The surface that this binder covers is a patch of β-strands and neighbouring loops, with both charged and hydrophobic side chains, on a CS domain-containing protein from Mytilus. The binder is a nanobody of 115 residues. Every structure here, and every gain, loss or tie, is estimated by computation rather than measured.

Target sequence: MAEKEEYTIPDAITEEISSKIVETYISIPGLEVKWKIPGIGTAELKNNCSVTPTFNTESLEVVAVVKKDNGVEHKYKYTVQKLPGEIIPSECSTKFKDDQITIVLKKANQSSWEVLLQRGLEQAK

Starting nanobody: QLQLVESGGGLVQAGGSMRLSCAASRNIRYGFVGWHRQAPGKQRELVAKITPFKTDYADSVKGRFTISRDNTKNTVYLQMNSLKVEDTAVYYCAAEDTLDDREYWGQGTQVTVSS

A model of the two together, with the target as the first chain:
Amino acid sequence: MAEKEEYTIPDAITEEISSKIVETYISIPGLEVKWKIPGIGTAELKNNCSVTPTFNTESLEVVAVVKKDNGVEHKYKYTVQKLPGEIIPSECSTKFKDDQITIVLKKANQSSWEVLLQRGLEQAK
Amino acid sequence: QLQLVESGGGLVQAGGSMRLSCAASRNIRYGFVGWHRQAPGKQRELVAKITPFKTDYADSVKGRFTISRDNTKNTVYLQMNSLKVEDTAVYYCAAEDTLDDREYWGQGTQVTVSS
Repeated sequence: MAEKEEYTIPDAITEEISSKIVETYISIPGLEVKWKIPGIGTAELKNNCSVTPTFNTESLEVVAVVKKDNGVEHKYKYTVQKLPGEIIPSECSTKFKDDQITIVLKKANQSSWEVLLQRGLEQAK
Repeated sequence: QLQLVESGGGLVQAGGSMRLSCAASRNIRYGFVGWHRQAPGKQRELVAKITPFKTDYADSVKGRFTISRDNTKNTVYLQMNSLKVEDTAVYYCAAEDTLDDREYWGQGTQVTVSS
């Protein structure tokens, strides 16, 4: 066995914002942002942080890596293998704040996920 | 548009306590909400924030200040104990409105700590 991936599964909260939008907030301790854009509540990551989202029609994955001053990397992976409904991958995005990523999901259909979200989105390891 | 109104500031002796309130015009249950302060001649700094997952504090106020939220009143509080002269500043409430992705600020409330 040659692989040793040490990903932390982040805490997450999912909320249906509207008939078209679902947002998932994931906790990424140590994520840092720079340059606040005036009038916009999101920012750019510091150069020691990276976030790589992958969106598919019924699934998603977000990988975050935070490099500390001592060179140690803290790695996080949030994965949903089966979403409650279809999304439009090209219209999904991520927004950043200190210690947090907001995953913005654009639903393909305007059916409500509210009941399906009572347990949140199921994460996979 | 989201509106924020701070209250509760004033004059207090060092070692005393004071509670600030920030009333929001609509639901901020999962939004980022924070208290900032700006002392004369200094940059505005984050004092405390509530996120969906936790509360965070500047090192200079840890153990003395407590941020809390009452979602039934759309109000955020900053309880300030063991106040020091260096806590003197204008305190601002800031929150993000998820409807338009804009950050909104209150007008500020003056806190003056005398020795």

Residues are numbered sequentially along each chain, not by an antibody scheme. Each round makes its swaps in the nanobody, starting from the best design so far, and is judged against that design.

Round 1. Pro52 in CDR2 rests against the target's Tyr25 and Gln100. What does p.Pro52Ser do?

Prediction: No real change, so proline stays. Serine still touches Tyr25 and forms a hydrogen bond to Gln100, which the binder's Phe32 now also reaches. These contacts may make up for the missing ring.

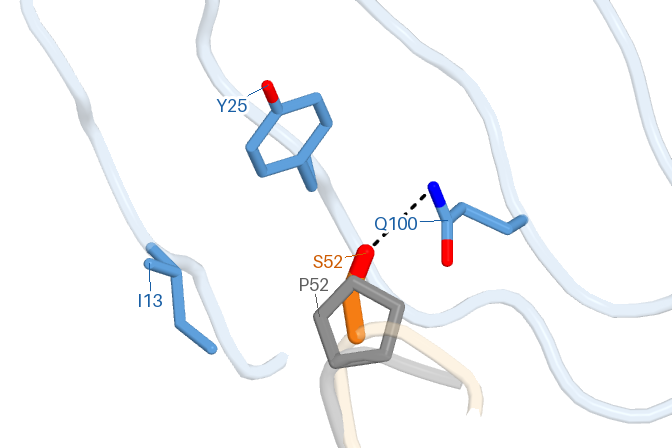
The swap p.Pro52Ser, with the old side chain gray, the new one orange, and target Ile13, Tyr25 and Gln100 blue. These views use one predicted model apiece and draw its polar contacts as dashes; only those that persist from model to model count as bonds in the text.

Round 2. Asp101 in CDR3 forms a salt bridge with the target's Lys95. How does p.Asp101Tyr fare?

Prediction: A gain, and the swap is carried forward. Tyrosine lies against Lys95, hydrogen-bonds to target Glu23 and makes a backbone-to-backbone hydrogen bond with target Gly41. This wider reach probably outweighs the lost charge pair.

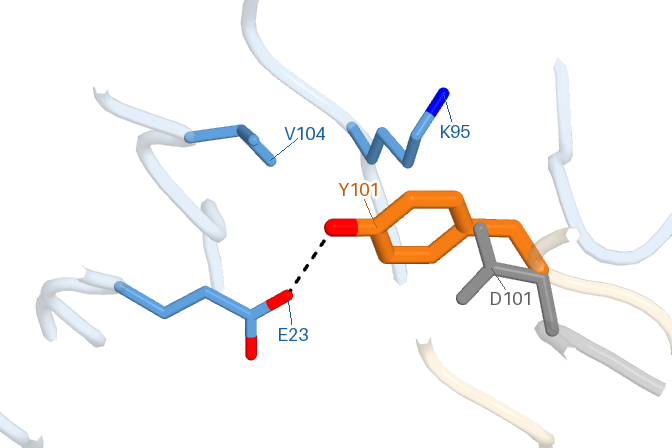
The swap p.Asp101Tyr beside target Glu23, Lys95 and Val104.

Round 3. Phe53 in CDR2 covers target Asp11 to Ile13, Tyr25 to Ser27, and Gln100. In CDR3, Tyr101 holds the contacts just described and Glu103 grazes target Lys36. What follows from combining p.Phe53His, p.Tyr101Gln and p.Glu103Asp?

Prediction: A large loss, and all three are dropped. The nanobody can no longer be placed reliably on the target. Disturbing Phe53's broad contact is a plausible cause, but any of the swaps could contribute.

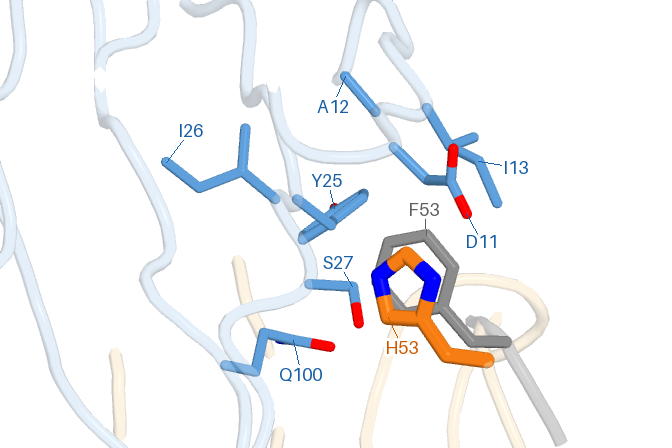
The swap p.Phe53His among target Ile13, Tyr25, Ser27 and Gln100.

Round 4. Arg29 in CDR1 brushes target Glu15, Ile17 and Tyr25, Phe53 occupies its broad patch, and Glu96 in CDR3 pairs with target Lys97. What is the joint effect of p.Arg29Val, p.Phe53Ser and p.Glu96Asp?

Prediction: The loss is large, and nothing is kept. There is no dependable model of the complex to inspect. Removing the aromatic ring may be responsible, though this round cannot separate the swaps.

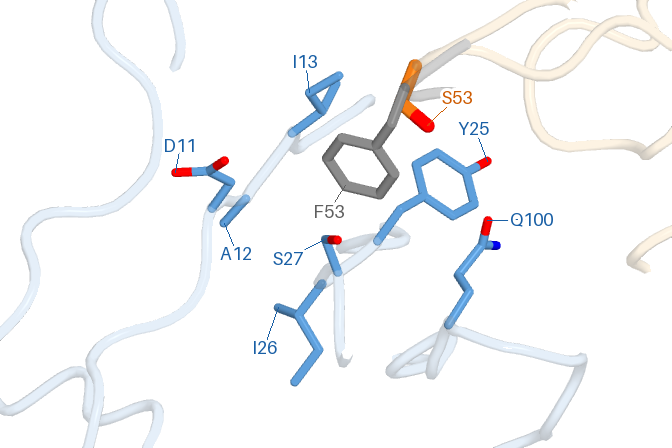
The swap p.Phe53Ser, laid onto the earlier design's pose, with target Ile13, Tyr25 and Ser27.

Round 5. Arg102 in CDR3 only skims the target loop from Gly39 to Gly41. What comes of p.Arg102Gln?

Prediction: A tie, which leaves arginine in place. Glutamine makes no lasting contact with the target, suggesting that the arginine's light touch contributes little.

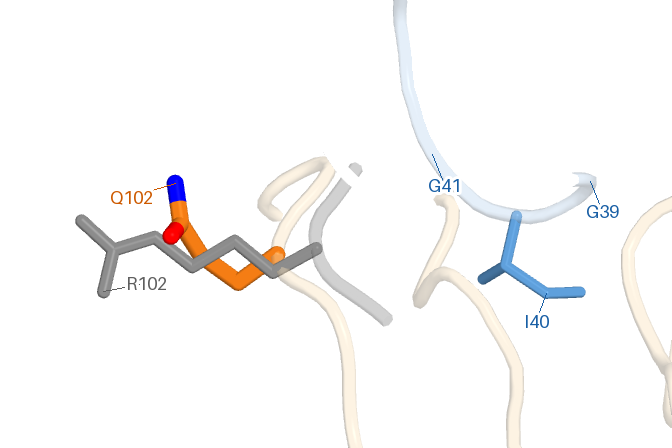
The swap p.Arg102Gln near target Gly39, Ile40 and Gly41.

Round 6. The binder's Phe53 spans the target strands that carry Ile13 and Tyr25. What does p.Phe53Ser do alone?

Prediction: It brings a large loss, and phenylalanine stays. No reliable binding arrangement emerges, probably because a small polar side chain cannot cover the surface that the ring buries. This swap alone could account for round 4.

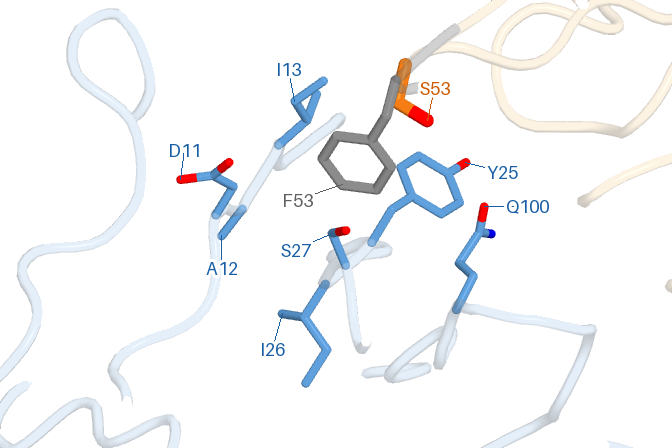
The swap p.Phe53Ser, overlaid on the earlier design's pose, with target Ala12, Ile13, Tyr25 and Ile26.

Round 7. The binder's Arg29 has only glancing contact with target Glu15, Ile17 and Tyr25. How does the design respond to p.Arg29His?

Prediction: With a gain, so histidine is adopted. It hydrogen-bonds to Glu15 and sits against both Glu15 and Ile17, while the binder's Lys54 meets target Asp99. The compact ring may settle on this strand more readily than arginine does.

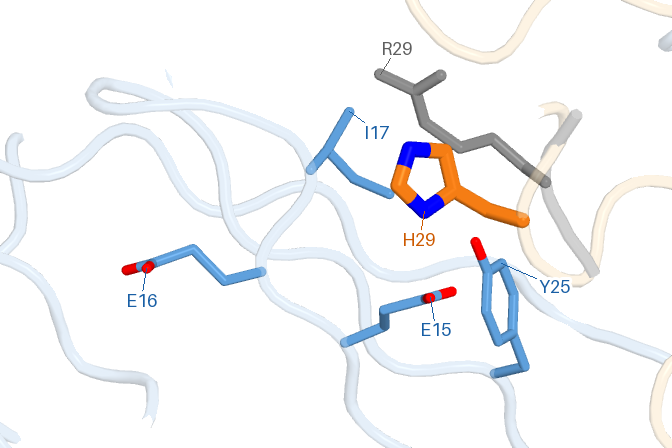
The swap p.Arg29His beside target Glu15, Glu16, Ile17 and Tyr25.

Round 8. His29 engages target Glu15 and Ile17, Thr51 in CDR2 just reaches target Gln100, and Leu99 in CDR3 grazes Ile17. Where do p.His29Asn, p.Thr51His and p.Leu99Ile together lead?

Prediction: To a loss, and the set is discarded. Asn29 loses the hydrogen bond and only brushes target Glu15 and Tyr25. His51 and Ile99 remain marginal, and Phe53 parts from Gln100. Either loss of contact could matter, and no single swap can be blamed.

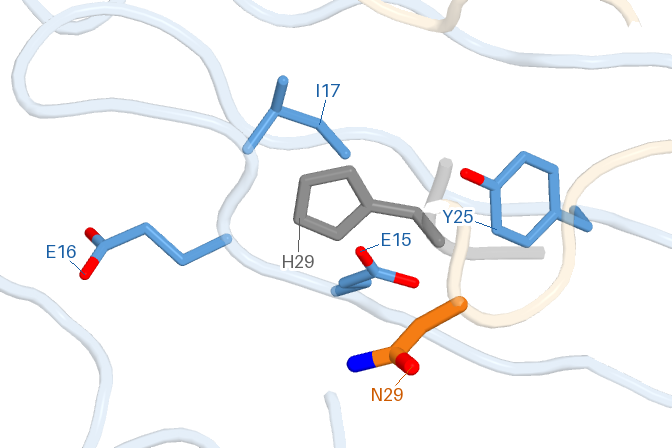
The swap p.His29Asn with target Glu15, Ile17 and Tyr25.

Round 9. Phe32 in CDR1 leans on the target's Lys97 and Gln100. What happens with p.Phe32Arg?

Prediction: A large loss follows, so Phe32 remains. The complex cannot be modelled with confidence. Arginine probably gives up the ring's packing while bringing a positive charge close to that of Lys97.

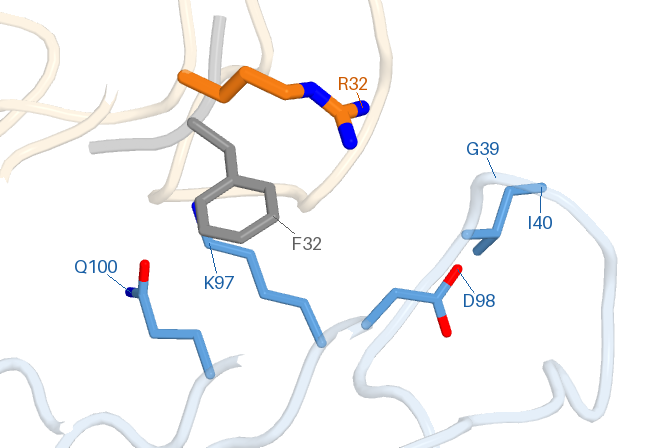
The swap p.Phe32Arg near target Lys97, Asp98 and Gln100.

Round 10. Gly34 in CDR1 has no consistent contact with the target. What is the effect of p.Gly34Val?

Prediction: The gain is large, making this the best design so far. Valine presses on target Gly39 and Ile40. The binder's Phe32 now reaches target Trp35, and its His36 lies against target Pro38 and hydrogen-bonds to that residue's backbone. Valine seems to fill a gap and help seat the whole loop.

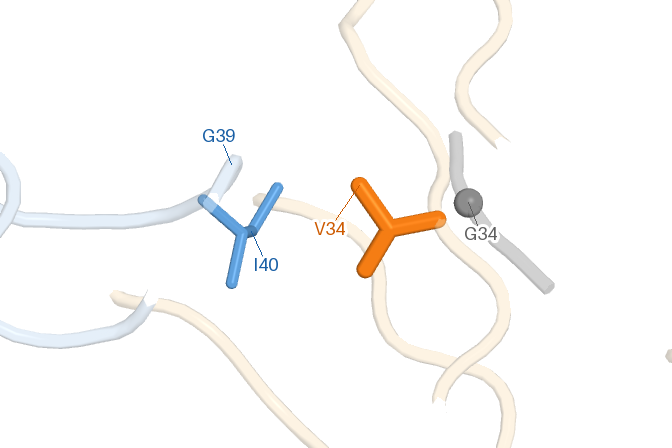
The swap p.Gly34Val with target Gly39 and Ile40.

Round 11. The binder's Glu96 now touches target Ile40, hydrogen-bonds to the backbone of Gly41 and forms a salt bridge with Lys97. How does p.Glu96Asp compare?

Prediction: It gives a loss, and glutamate stays. Aspartate preserves both polar links but leaves Ile40, and the binder's Tyr30 loses a backbone hydrogen bond to target Glu15. The shorter side chain may fit the loop less snugly in this setting.

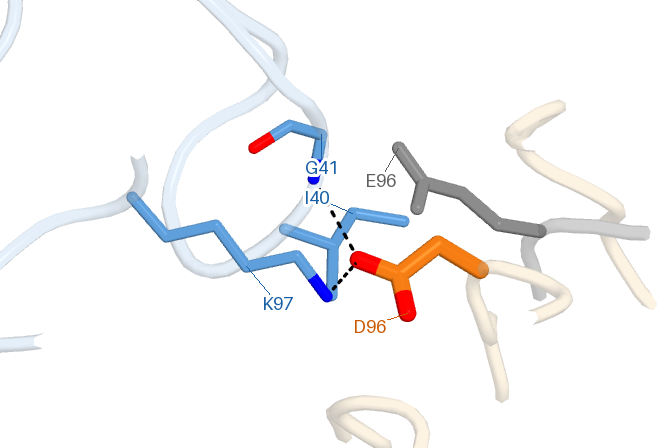
The swap p.Glu96Asp among target Ile40, Gly41 and Lys97.

Round 12. The binder's Tyr101 lies across target Glu23, Lys95 and Val104, with a hydrogen bond to Glu23. What does p.Tyr101Asp do here?

Prediction: A loss, so tyrosine is retained. The salt bridge to Lys95 returns, but the other contacts go, and the binder's Thr98 and Glu103 separate from target Ile17 and Ile37, respectively. As in round 2, the ring's coverage appears to be worth more than the charge pair.

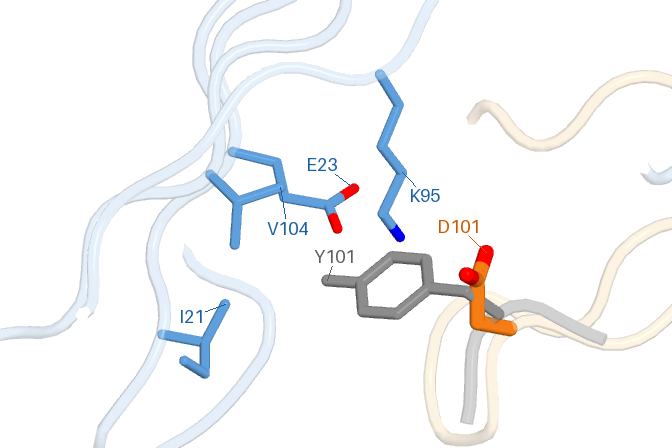
The swap p.Tyr101Asp beside target Ile21, Glu23, Lys95 and Val104.

Round 13. Lys49 in CDR2 touches target Gly39 and forms a salt bridge with target Asp98. What results from p.Lys49His?

Prediction: The result is a loss, and lysine stays. Histidine hardly reaches Gly39 and makes no salt bridge, probably because it is shorter and mostly uncharged.

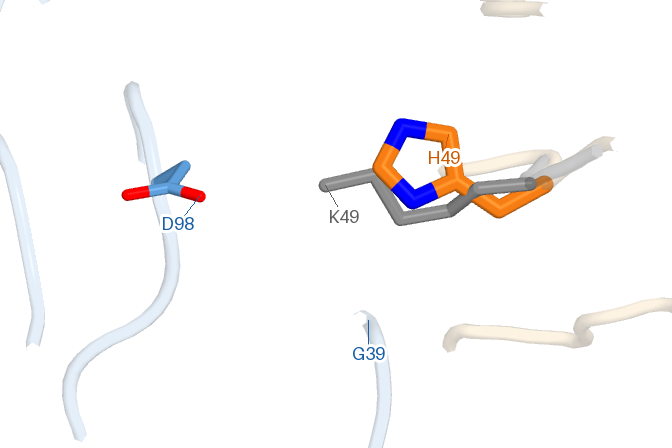
The swap p.Lys49His with target Gly39 and Asp98.

Round 14. The binder's His29 currently rests on target Glu15 and Ile17. How does p.His29Lys fare?

Prediction: About level, so histidine remains. Lysine only skims Glu15, and the binder's Tyr30 loses its backbone hydrogen bond there. New contacts may compensate, as the binder's Asn27 bonds to Glu15 and Tyr30 meets target Ile13.

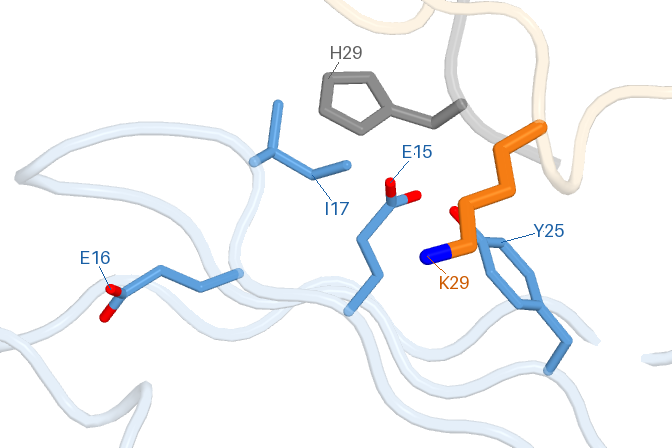
The swap p.His29Lys near target Glu15, Ile17 and Tyr25.

Round 15. Tyr101 offers a hydrogen bond to target Glu23 and a broad face to Glu23, Lys95 and Val104. What follows from p.Tyr101Ile?

Prediction: A loss, and the swap is set aside. Isoleucine finds no stable contact, although the binder's Thr98 and Leu99 pick up target Glu23 and Ile17. Its Trp105 also leaves target Ile40. Hydrophobicity alone apparently cannot replace tyrosine's reach and hydroxyl group.

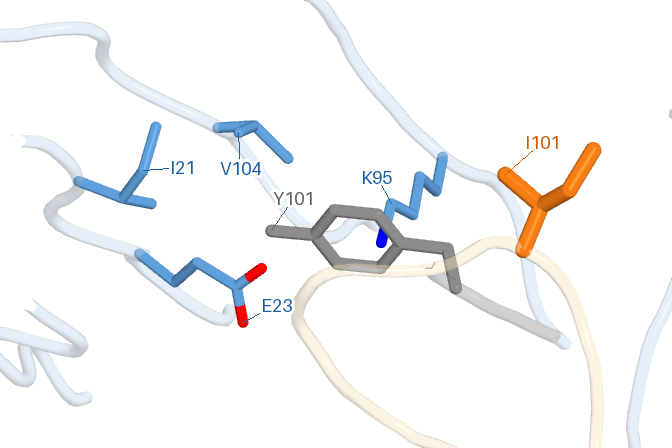
The swap p.Tyr101Ile with target Ile21, Glu23, Lys95 and Val104.

Round 16. Glu103 in CDR3 lies along the target's Ile37, Ile40 and Gly41. What does p.Glu103Leu bring?

Prediction: It brings a large loss and is not kept. Leucine merely grazes target Gly39. The binder's Val34 loses Gly39 and Ile40, and its Phe32 loses target Trp35, which suggests that the loop's seating is disturbed.

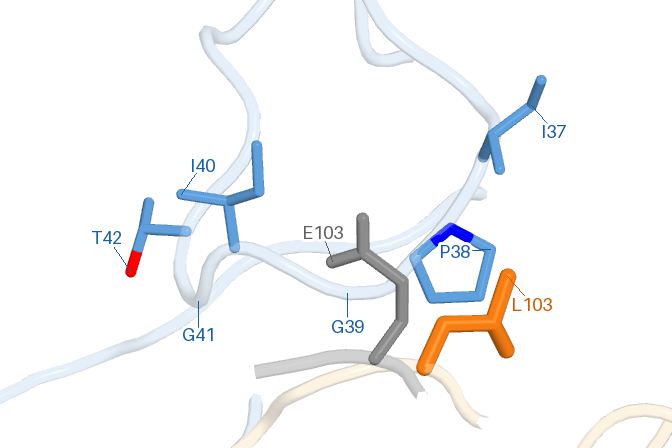
The swap p.Glu103Leu beside the target loop from Ile37 to Thr42.

Round 17. With Glu103 still against target Ile37, Ile40 and Gly41, how does p.Glu103Asp fare?

Prediction: This loss is also large, so glutamate stays. Aspartate keeps both isoleucines but misses Gly41. The binder's Phe32 trades target Trp35 for Ile40, its Leu46 leaves target Pro38, and its Tyr30 loses the backbone bond to target Glu15. Charge alone seems insufficient, though these shifts do not fully explain the size of the loss.

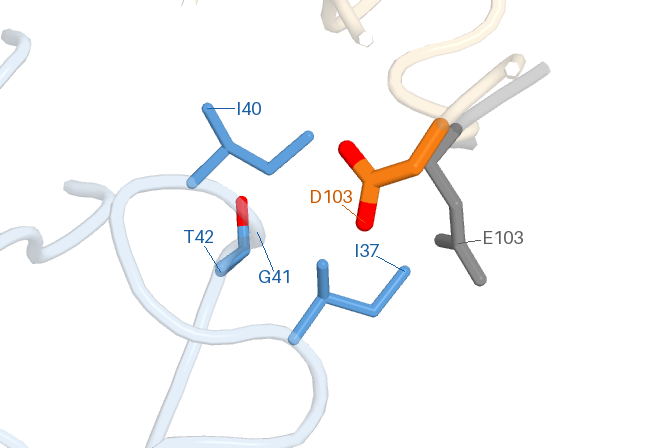
The swap p.Glu103Asp near target Ile37, Ile40, Gly41 and Thr42.

Round 18. Tyr30 in CDR1 touches target Glu15 and shares a backbone hydrogen bond with it. Glu96 engages target Ile40, Gly41 and Lys97, and Tyr101 covers target Glu23, Lys95 and Val104. What is the combined effect of p.Tyr30Arg, p.Glu96Asp and p.Tyr101Asp?

Prediction: A gain, and all three are carried forward. Arg30 keeps the Glu15 contacts, adds a salt bridge there and reaches target Ile13. Asp96 holds all three of its partners, and Asp101 pairs with Lys95. The binder's Phe53 and Glu103 lose target Asp11 and Ile37, respectively. Since each aspartate swap alone is a predicted loss, Arg30 is a plausible source of the gain, but it is never tested alone and the swaps may depend on one another.

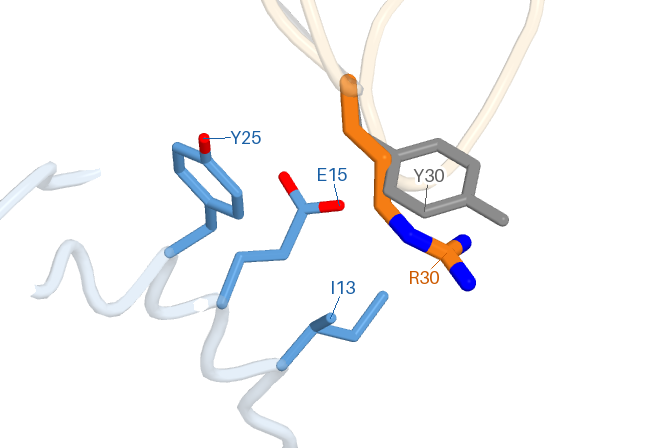
The swap p.Tyr30Arg with target Ile13, Glu15 and Tyr25.

The design from round 18 is the best overall, with a large predicted gain over the start and a confidently modelled interface. It carries p.Arg29His, p.Tyr30Arg, p.Gly34Val and p.Glu96Asp, while position 101 is back to its starting aspartate.

Final nanobody: QLQLVESGGGLVQAGGSMRLSCAASRNIHRGFVVWHRQAPGKQRELVAKITPFKTDYADSVKGRFTISRDNTKNTVYLQMNSLKVEDTAVYYCAADDTLDDREYWGQGTQVTVSS

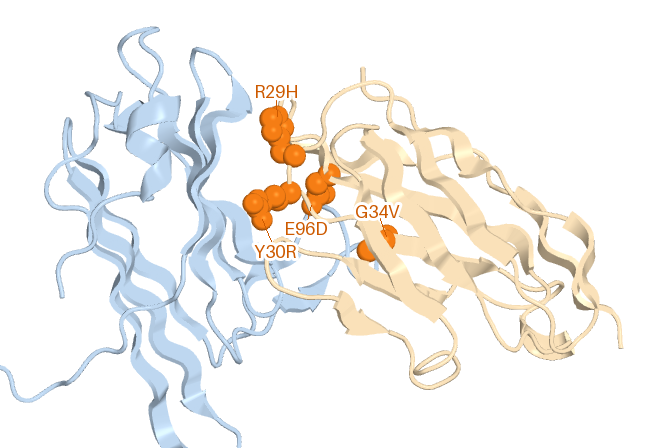
The whole final complex, with the target pale blue, the binder pale orange and side chains that differ from the start as orange spheres.

Against this target, the predictions favor a binder with two aromatic anchors: Phe53 across the strands at target Ile13 and Tyr25, and Phe32 against target Trp35, Lys97 and Gln100. They also favor a close fit to the target loop from Ile37 to Gly41, supplied by a small hydrophobic side chain, Val34, and by the full length of Glu103.

Around this core, the favored design matches charges: binder Lys49 with target Asp98, an acid at binder position 96 with target Lys97, and binder Arg30 with target Glu15. Histidine does better than arginine at position 29, with lysine about level with histidine. In single swaps, glutamate is preferred at 96 and tyrosine at 101, and the aspartates come out ahead only together with Arg30. Ser52 and Gln102 are tolerated.

The predictions argue most strongly against serine at 53, arginine at 32, and leucine or aspartate at 103, and also against histidine at 49 and isoleucine at 101. On this surface, a side chain's length and shape appear to matter even when its charge is preserved.